Scientist: An exposed tyrosine marks this site, a mostly beta-strand surface on Yarrowia's Ribonucleases P/MRP subunit Pop8-like domain-containing protein.

The target is: MHSKVVTQPEWSYFELELTTENNRSQGSLFDILTWNRTITAALSQLYGQVGEALHFDILQHFFAGKRQACIVRVPSDCRDKFQAAVAGFQGSLDSLGSGDLQCGILVVRVSNSMVGVCGPRRF

The starting nanobody is: QVQLQESGGGLVQAGGSLRLSCKASGIPIEDYAMTWYRQAPGKERELVALISDDGYALTVDSVKGRFTISRDNVQNTVYLEMNNLKPEDTAVYYCNASNLQTGESYWGQGTQVTVSS

Structure prediction before any mutation:
Amino acid sequence: MHSKVVTQPEWSYFELELTTENNRSQGSLFDILTWNRTITAALSQLYGQVGEALHFDILQHFFAGKRQACIVRVPSDCRDKFQAAVAGFQGSLDSLGSGDLQCGILVVRVSNSMVGVCGPRRF
Amino acid sequence: QVQLQESGGGLVQAGGSLRLSCKASGIPIEDYAMTWYRQAPGKERELVALISDDGYALTVDSVKGRFTISRDNVQNTVYLEMNNLKPEDTAVYYCNASNLQTGESYWGQGTQVTVSS
């Protein structure tokens, strides 16, 4: 019997929220390009041009309560690099057209593919 | 032509269960991230659950542990299993298909879920 074997990269999934100084209003829902630029800026801030080449996919973006939020996936071997960059990000909403309001990214949750969960670390 | 047809809604008592289905035609859902949204009267539409094309599933905190999203690519259908339903789950539930590479997005017409106390 023919079987269908699909080889895919292992993914790590991130739930991210935008944080702002004093929880100030974040305006209307971002377009996906705003999230793309923000994540790219975080990667560039920590890693420079090497970080700008790190692959990520944005699956959805939405409001989580009052905060902008998105679901992003990265190749699992880039998980720790990605997490360090977004968690350490310091930016301003000036680049988003809102003056000098300081912002950052909160990593709400990180989830791995099932293969990553069952890896050899369990020996 | 692309169509998403939701079904399985209805009236149920609090604590009860429903299973919503979203049958797709005109697209193979295996290439799409599938999402359930809901909209209660007087409220904005909100994300409920997502399942990616590679099977990563996510539910929002308000329904975590009660709702489960799944997909059957052979039947070209995505499901939302809803357990321990509460009156605040009362809404019209919408199915969305989104292709991450092309940006294509399609919506169903919705199915009403009403949970009585």
């Amino acid at each position: 019997m023919h079987s269908k074997v699909v080889t895919q990269p292992e993914w790590s999934y991130f739930e991210l929220e935008l944080t702002t100084e004093n929880n100030r209003s974040q305006g209307s829902l971002f377009d996906i390009l705003t999230w793309n630029r923000t994540i790219t800026a975080a990667l560039s801030q920590l890693y420079g041009q090497v970080g700008e080449a790190l692959h990520f996919d944005i699956l959805q973006h939405f409001f989580a309560g009052k905060r902008q939020a998105c679901i992003v996936r990265v190749p699992s071997d880039c998980r720790d690099k990605f997490q360090a960059a977004v968690a350490g990000f310091q930016g301003s909403l000036d680049s988003l057209g809102s003056g000098d309001l300081q912002c950052g990214i909160l990593v709400v949750r990180v989830s791995n593919s099932m293969v990553g969960v069952c890896g050899p670390r369990r020996f | 032509q692309v169509q998403l047809q939701e079904s399985g809604g209805g009236l149920v008592q609090a604590g009860g269960s429903l299973r919503l289905s979203c049958k797709a035609s005109g697209i193979p859902i295996e290439d799409y991230a599938m999402t359930w949204y809901r909209q209660a009267p007087g409220k904005e539409r909100e994300l409920v659950a997502l399942i990616s094309d590679d099977g990563y599933a996510l539910t929002v905190d308000s329904v975590k542990g009660r709702f489960t999203i799944s997909r059957d690519n052979v039947q070209n259908t995505v499901y939302l299993e809803m357990n321990n339903l509460k009156p605040e789950d009362t809404a019209v539930y919408y199915c969305n298909a989104s292709n991450l590479q092309t940006g294509e997005s399609y919506w169903g017409q919705g199915t009403q879920v009403t949970v009585s106390s």

With each chain numbered sequentially, how do they meet?

Colleague: That tyrosine, target Y13, meets the binder's CDR2 loop, which also reaches target L59, Q60 and R73. All the structures are computed models, and the binding outcomes are predictions from them, not measurements.

Scientist: Taking the start as our baseline, does the binder substitution D53K improve binding?

Colleague: No, predicted binding declines sharply. D53 forms a salt bridge with target R73, while the variant has no reliable pose. Lysine probably replaces that attraction with repulsion.

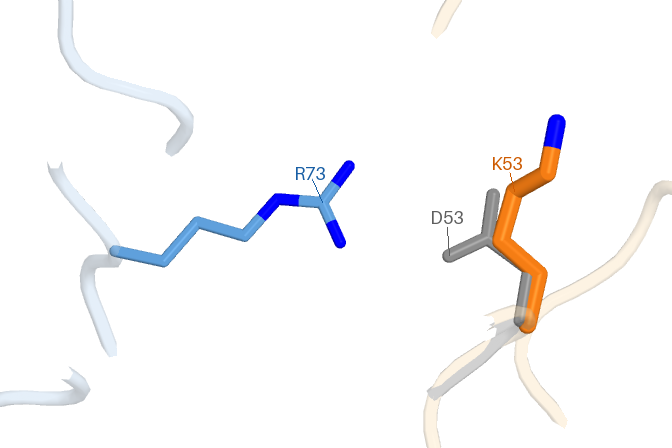
D53K laid onto the earlier pose near target R73, with the old side chain gray, the new orange and target residues blue. Throughout, dashed lines are the polar contacts of just the one model drawn; the text counts only contacts that most of the models share.

Scientist: Does the D54Q variant bind less or more avidly?

Colleague: Much less avidly, by prediction. D54 hydrogen-bonds to target Y13 and rests against it. Glutamine, longer and neutral, may not reproduce that fit, and its placement is uncertain.

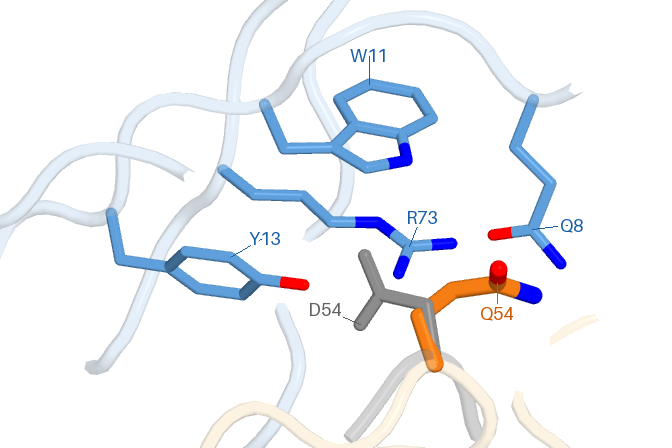
D54Q laid onto the earlier pose near target W11, Y13 and R73.

Scientist: Which direction does binding move with Y56F?

Colleague: Upward in the model, making this the baseline. The ring keeps target Y13 and S111 and adds N112 and S113. Losing the hydroxyl may let it settle more snugly.

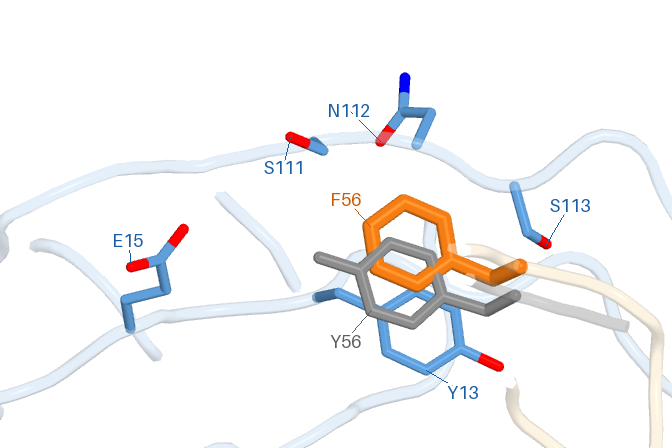
Y56F with target Y13, S111, N112 and S113.

Scientist: Would you estimate that N96D strengthens, weakens or preserves binding?

Colleague: Weakens it greatly, by this estimate. N96 in CDR3 hydrogen-bonds to target Q60. Aspartate yields no dependable pose, perhaps because it removes a hydrogen-bond donor and adds charge.

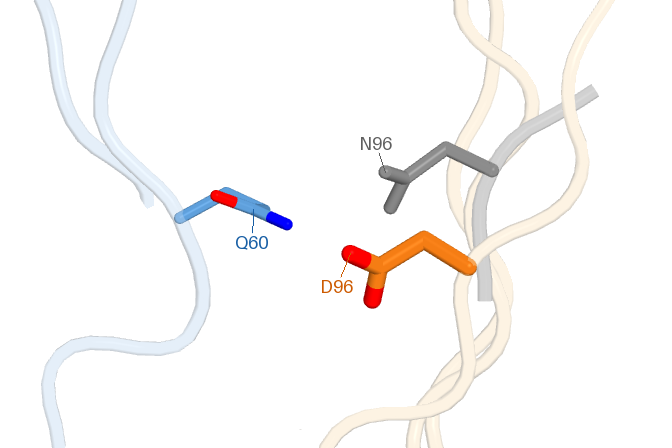
N96D with target Q60.

Scientist: Does D54L disrupt association?

Colleague: Yes, predicted association is weaker. Leucine cannot make the hydrogen bond to target Y13, and the binder sits differently, with L54 against target F62.

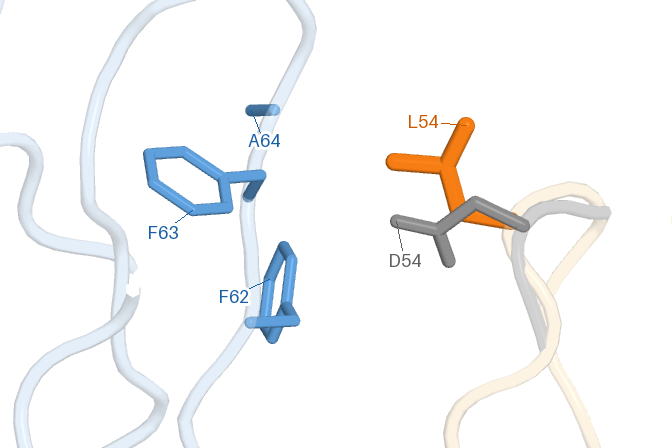
D54L near target F62, with the old binder laid onto the new pose.

Scientist: Does D54S improve on the baseline?

Colleague: No, computed binding declines steeply, with no clear arrangement. Serine can hydrogen-bond, but apparently lacks the reach or charge to replace aspartate beside target Y13.

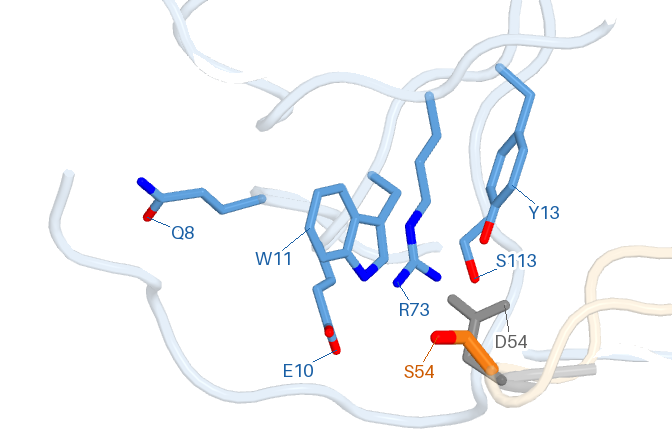
D54S with target W11, Y13 and R73.

Scientist: Is S98F a less or more avid binder?

Colleague: More avid, the prediction says, and it becomes the baseline. S98 in CDR3 only grazes target L59 and Q60, whereas phenylalanine lies against I32, L59 and H61, plausibly covering a largely hydrophobic patch. Binder L50 also gains contact with target I71, and binder D54 a hydrogen bond to target W11.

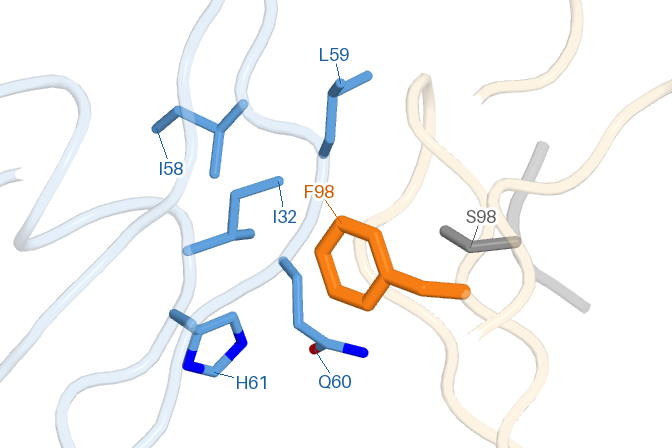
S98F with target I32, L59, Q60 and H61.

Scientist: Which way does binding go with S52H?

Colleague: Far downward, as modelled. In the baseline, this CDR2 serine sits against target Y13. Histidine may be too bulky there, though there is no trustworthy pose to confirm it.

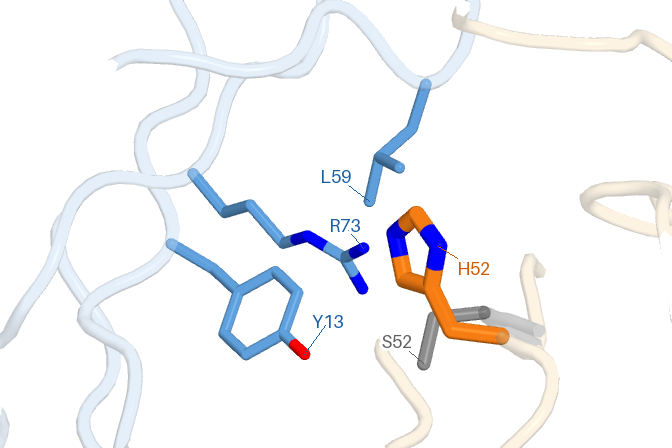
S52H laid onto the earlier pose near target Y13, L59 and R73.

Scientist: What is your estimate for A33T: stronger, weaker or unchanged?

Colleague: Stronger, by this estimate, so it joins the baseline. This CDR1 position keeps touching target L59 and gains a hydrogen bond to its backbone. That seems to outweigh three lost contacts: binder Y37 with target Q60, binder L50 with target L59, and binder F56 with target S113.

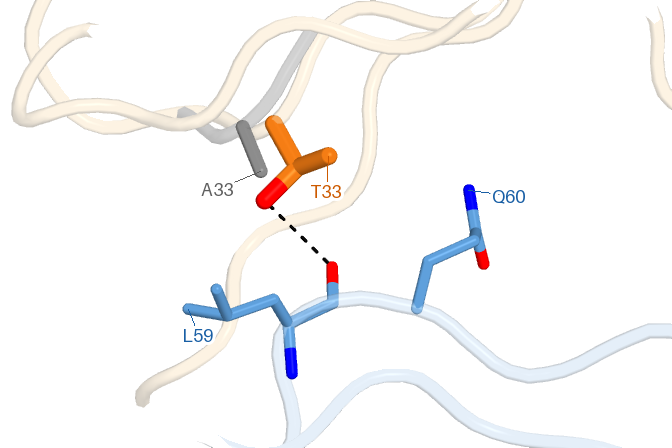
A33T with target L59 and Q60.

Scientist: Is association disrupted by F56V?

Colleague: Yes, severely, in the prediction. Valine keeps target Y13 but loses S111, and binder L58 loses target E15. It seems too small to span the surface the ring covers.

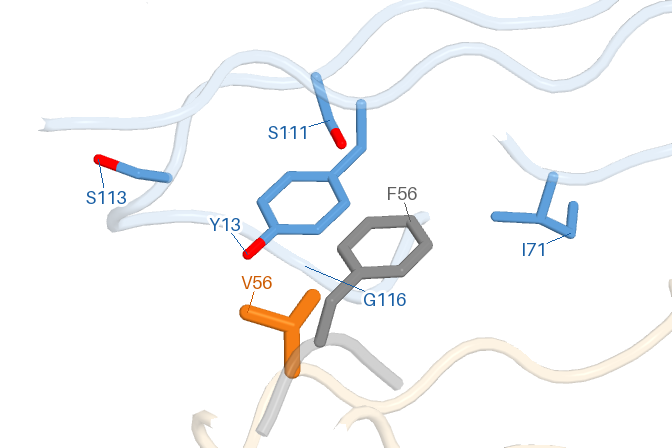
F56V with target Y13, I71 and S111.

Scientist: Does the D54Y version improve binding?

Colleague: No, expected binding falls a long way. In this baseline, D54 both hydrogen-bonds to target Y13 and forms a salt bridge with target R73. Bulky, neutral tyrosine gives no convincing pose and presumably cannot fill both roles.

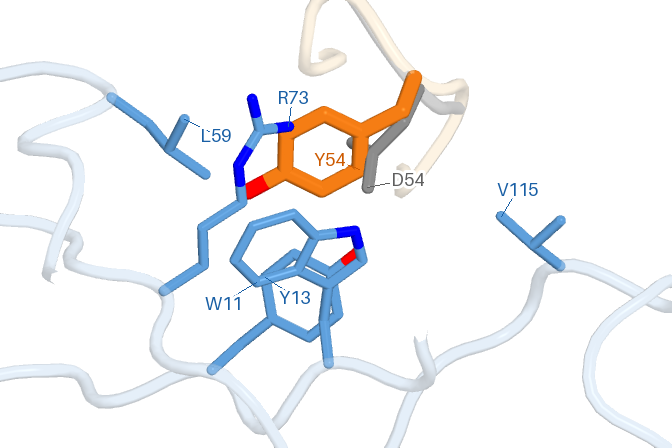
D54Y laid onto the earlier pose near target W11, Y13 and R73.

Scientist: Does F56W bind less or more avidly?

Colleague: About equally avidly in the model, so F56 stays. Tryptophan retains target Y13 and S111 and also reaches I71, but the extra contact brings no evident benefit.

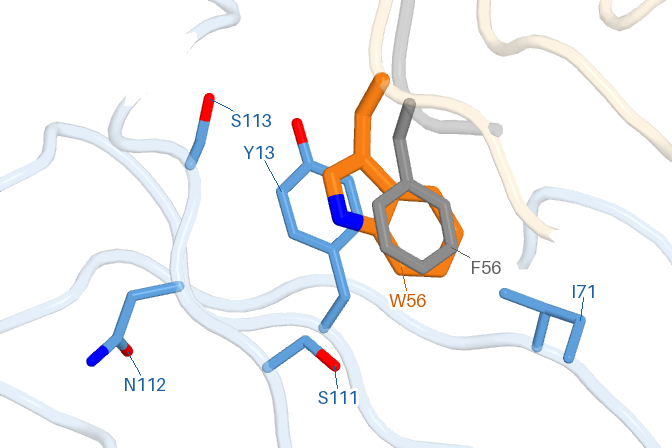
F56W with target Y13, I71 and S111.

Scientist: Where does F98P move binding?

Colleague: Steeply downward, by prediction. F98 rests on target I32, L59, Q60 and H61, while proline merely brushes L59 and Q60. Binder L100 also loses target D57, so proline may reshape CDR3 besides uncovering the patch.

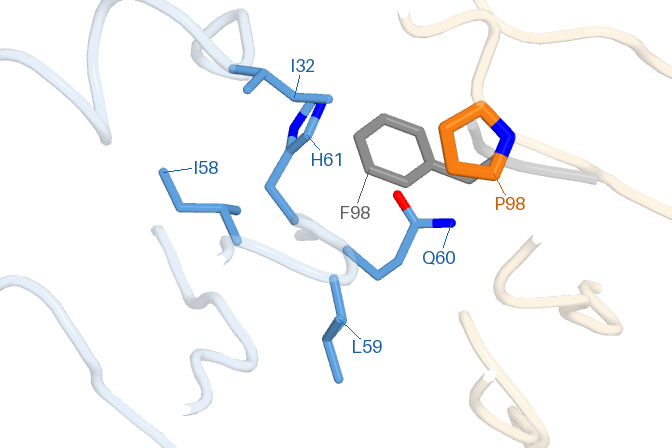
F98P with target I32, L59, Q60 and H61.

Scientist: Would L50S strengthen, weaken or preserve binding?

Colleague: Weaken it greatly, by this estimate. L50 in CDR2 leans on target Q60, and the variant's placement is unresolved. Small, polar serine probably removes packing that supports the interface.

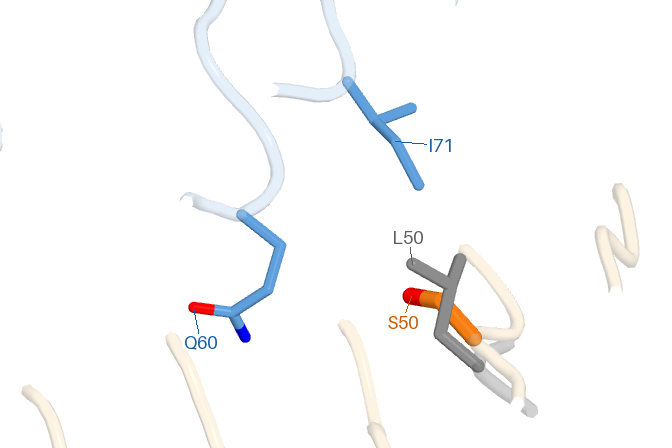
L50S with target Q60 and I71.

Scientist: Does L100N disrupt association?

Colleague: No, predicted association is essentially unaffected, and the baseline keeps leucine. This CDR3 position trades contact with target D57 for L59, suggesting it need not be hydrophobic.

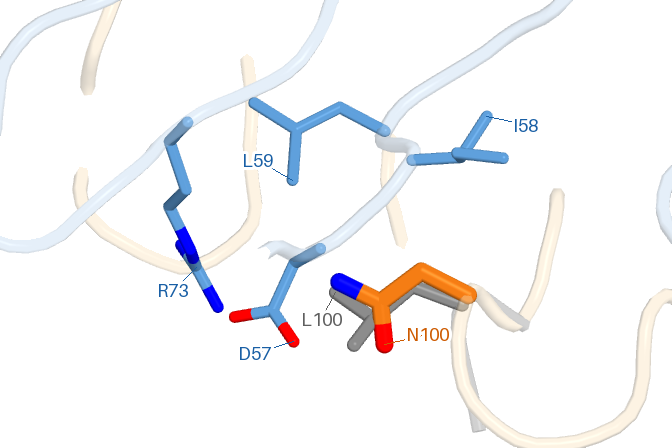
L100N with target D57 and L59.

Scientist: Is binding improved with F56L?

Colleague: No, modelled binding declines heavily. Like valine, leucine holds target Y13 but gives up S111, and binder L58 loses target E15. Hydrophobicity alone apparently cannot replace a flat aromatic ring.

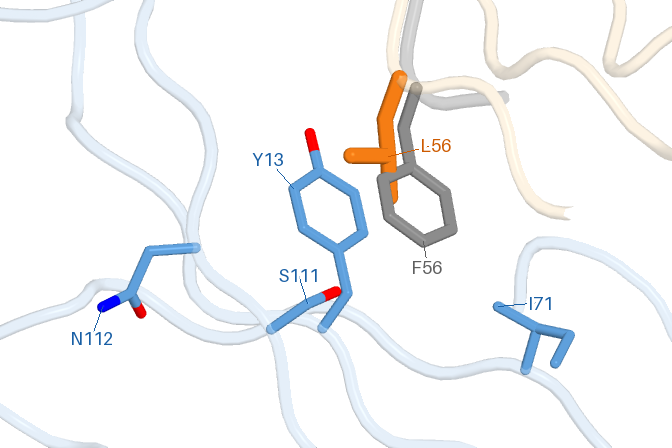
F56L with target Y13, I71 and S111.

Scientist: Does T33K bind less or more avidly than the baseline?

Colleague: Far less avidly, as computed. Threonine's packing and backbone hydrogen bond with target L59 disappear. The binder adopts another pose, with lysine bonding to the backbone of target F89 and touching Q90. The long, charged side chain probably does not fit the original site.

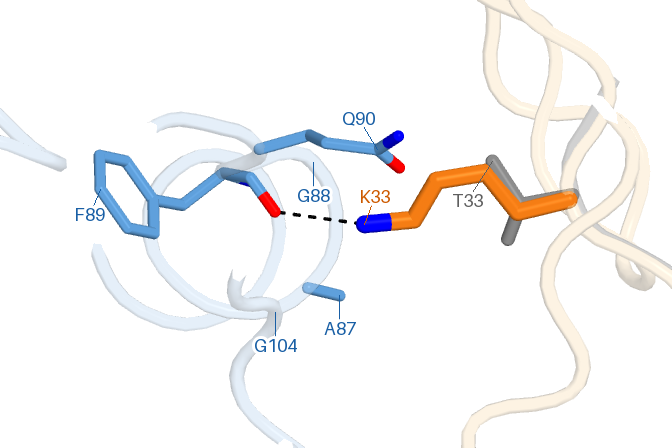
T33K near target F89 and Q90, with the old binder laid onto the new pose.

Scientist: Which design comes out best overall?

Colleague: The one carrying A33T, Y56F and S98F. It is predicted to bind far better than the start, with a confidently modelled interface.

Its sequence is: QVQLQESGGGLVQAGGSLRLSCKASGIPIEDYTMTWYRQAPGKERELVALISDDGFALTVDSVKGRFTISRDNVQNTVYLEMNNLKPEDTAVYYCNAFNLQTGESYWGQGTQVTVSS

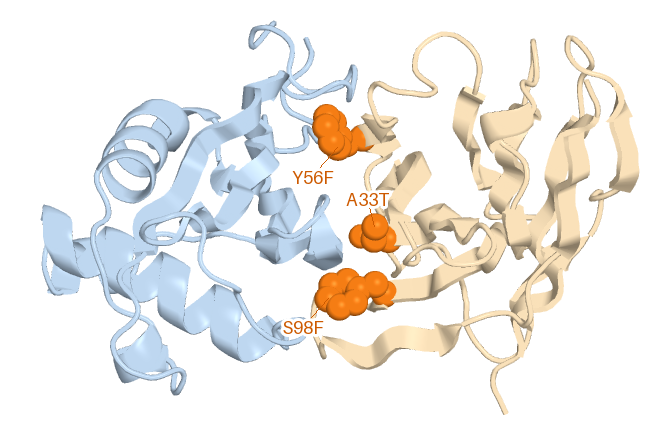
The final complex, with the target pale blue, the binder pale orange and side chains that differ from the start as orange spheres.

Scientist: So what does this target want from a binder?

Colleague: The predictions favor two aromatic anchors. One is binder position 56, against target Y13 and S111, where phenylalanine and tryptophan do about equally well and tyrosine trails phenylalanine. The other is binder F98, over target I32, L59, Q60 and H61.

They also favor compact polar partners: binder T33 for the backbone of target L59, binder N96 for target Q60, and binder D53 and D54 for target R73, with D54 also bonding to target Y13. On the binder, L50 appears to supply necessary packing and S52 a close fit, while position 100 accepts leucine or asparagine.

The models argue against lysine at 33 or 53, serine at 50, histidine at 52, valine or leucine at 56, aspartate at 96 and proline at 98. They also favor leaving D54 alone, since every replacement tried there, small or large, weakens predicted binding.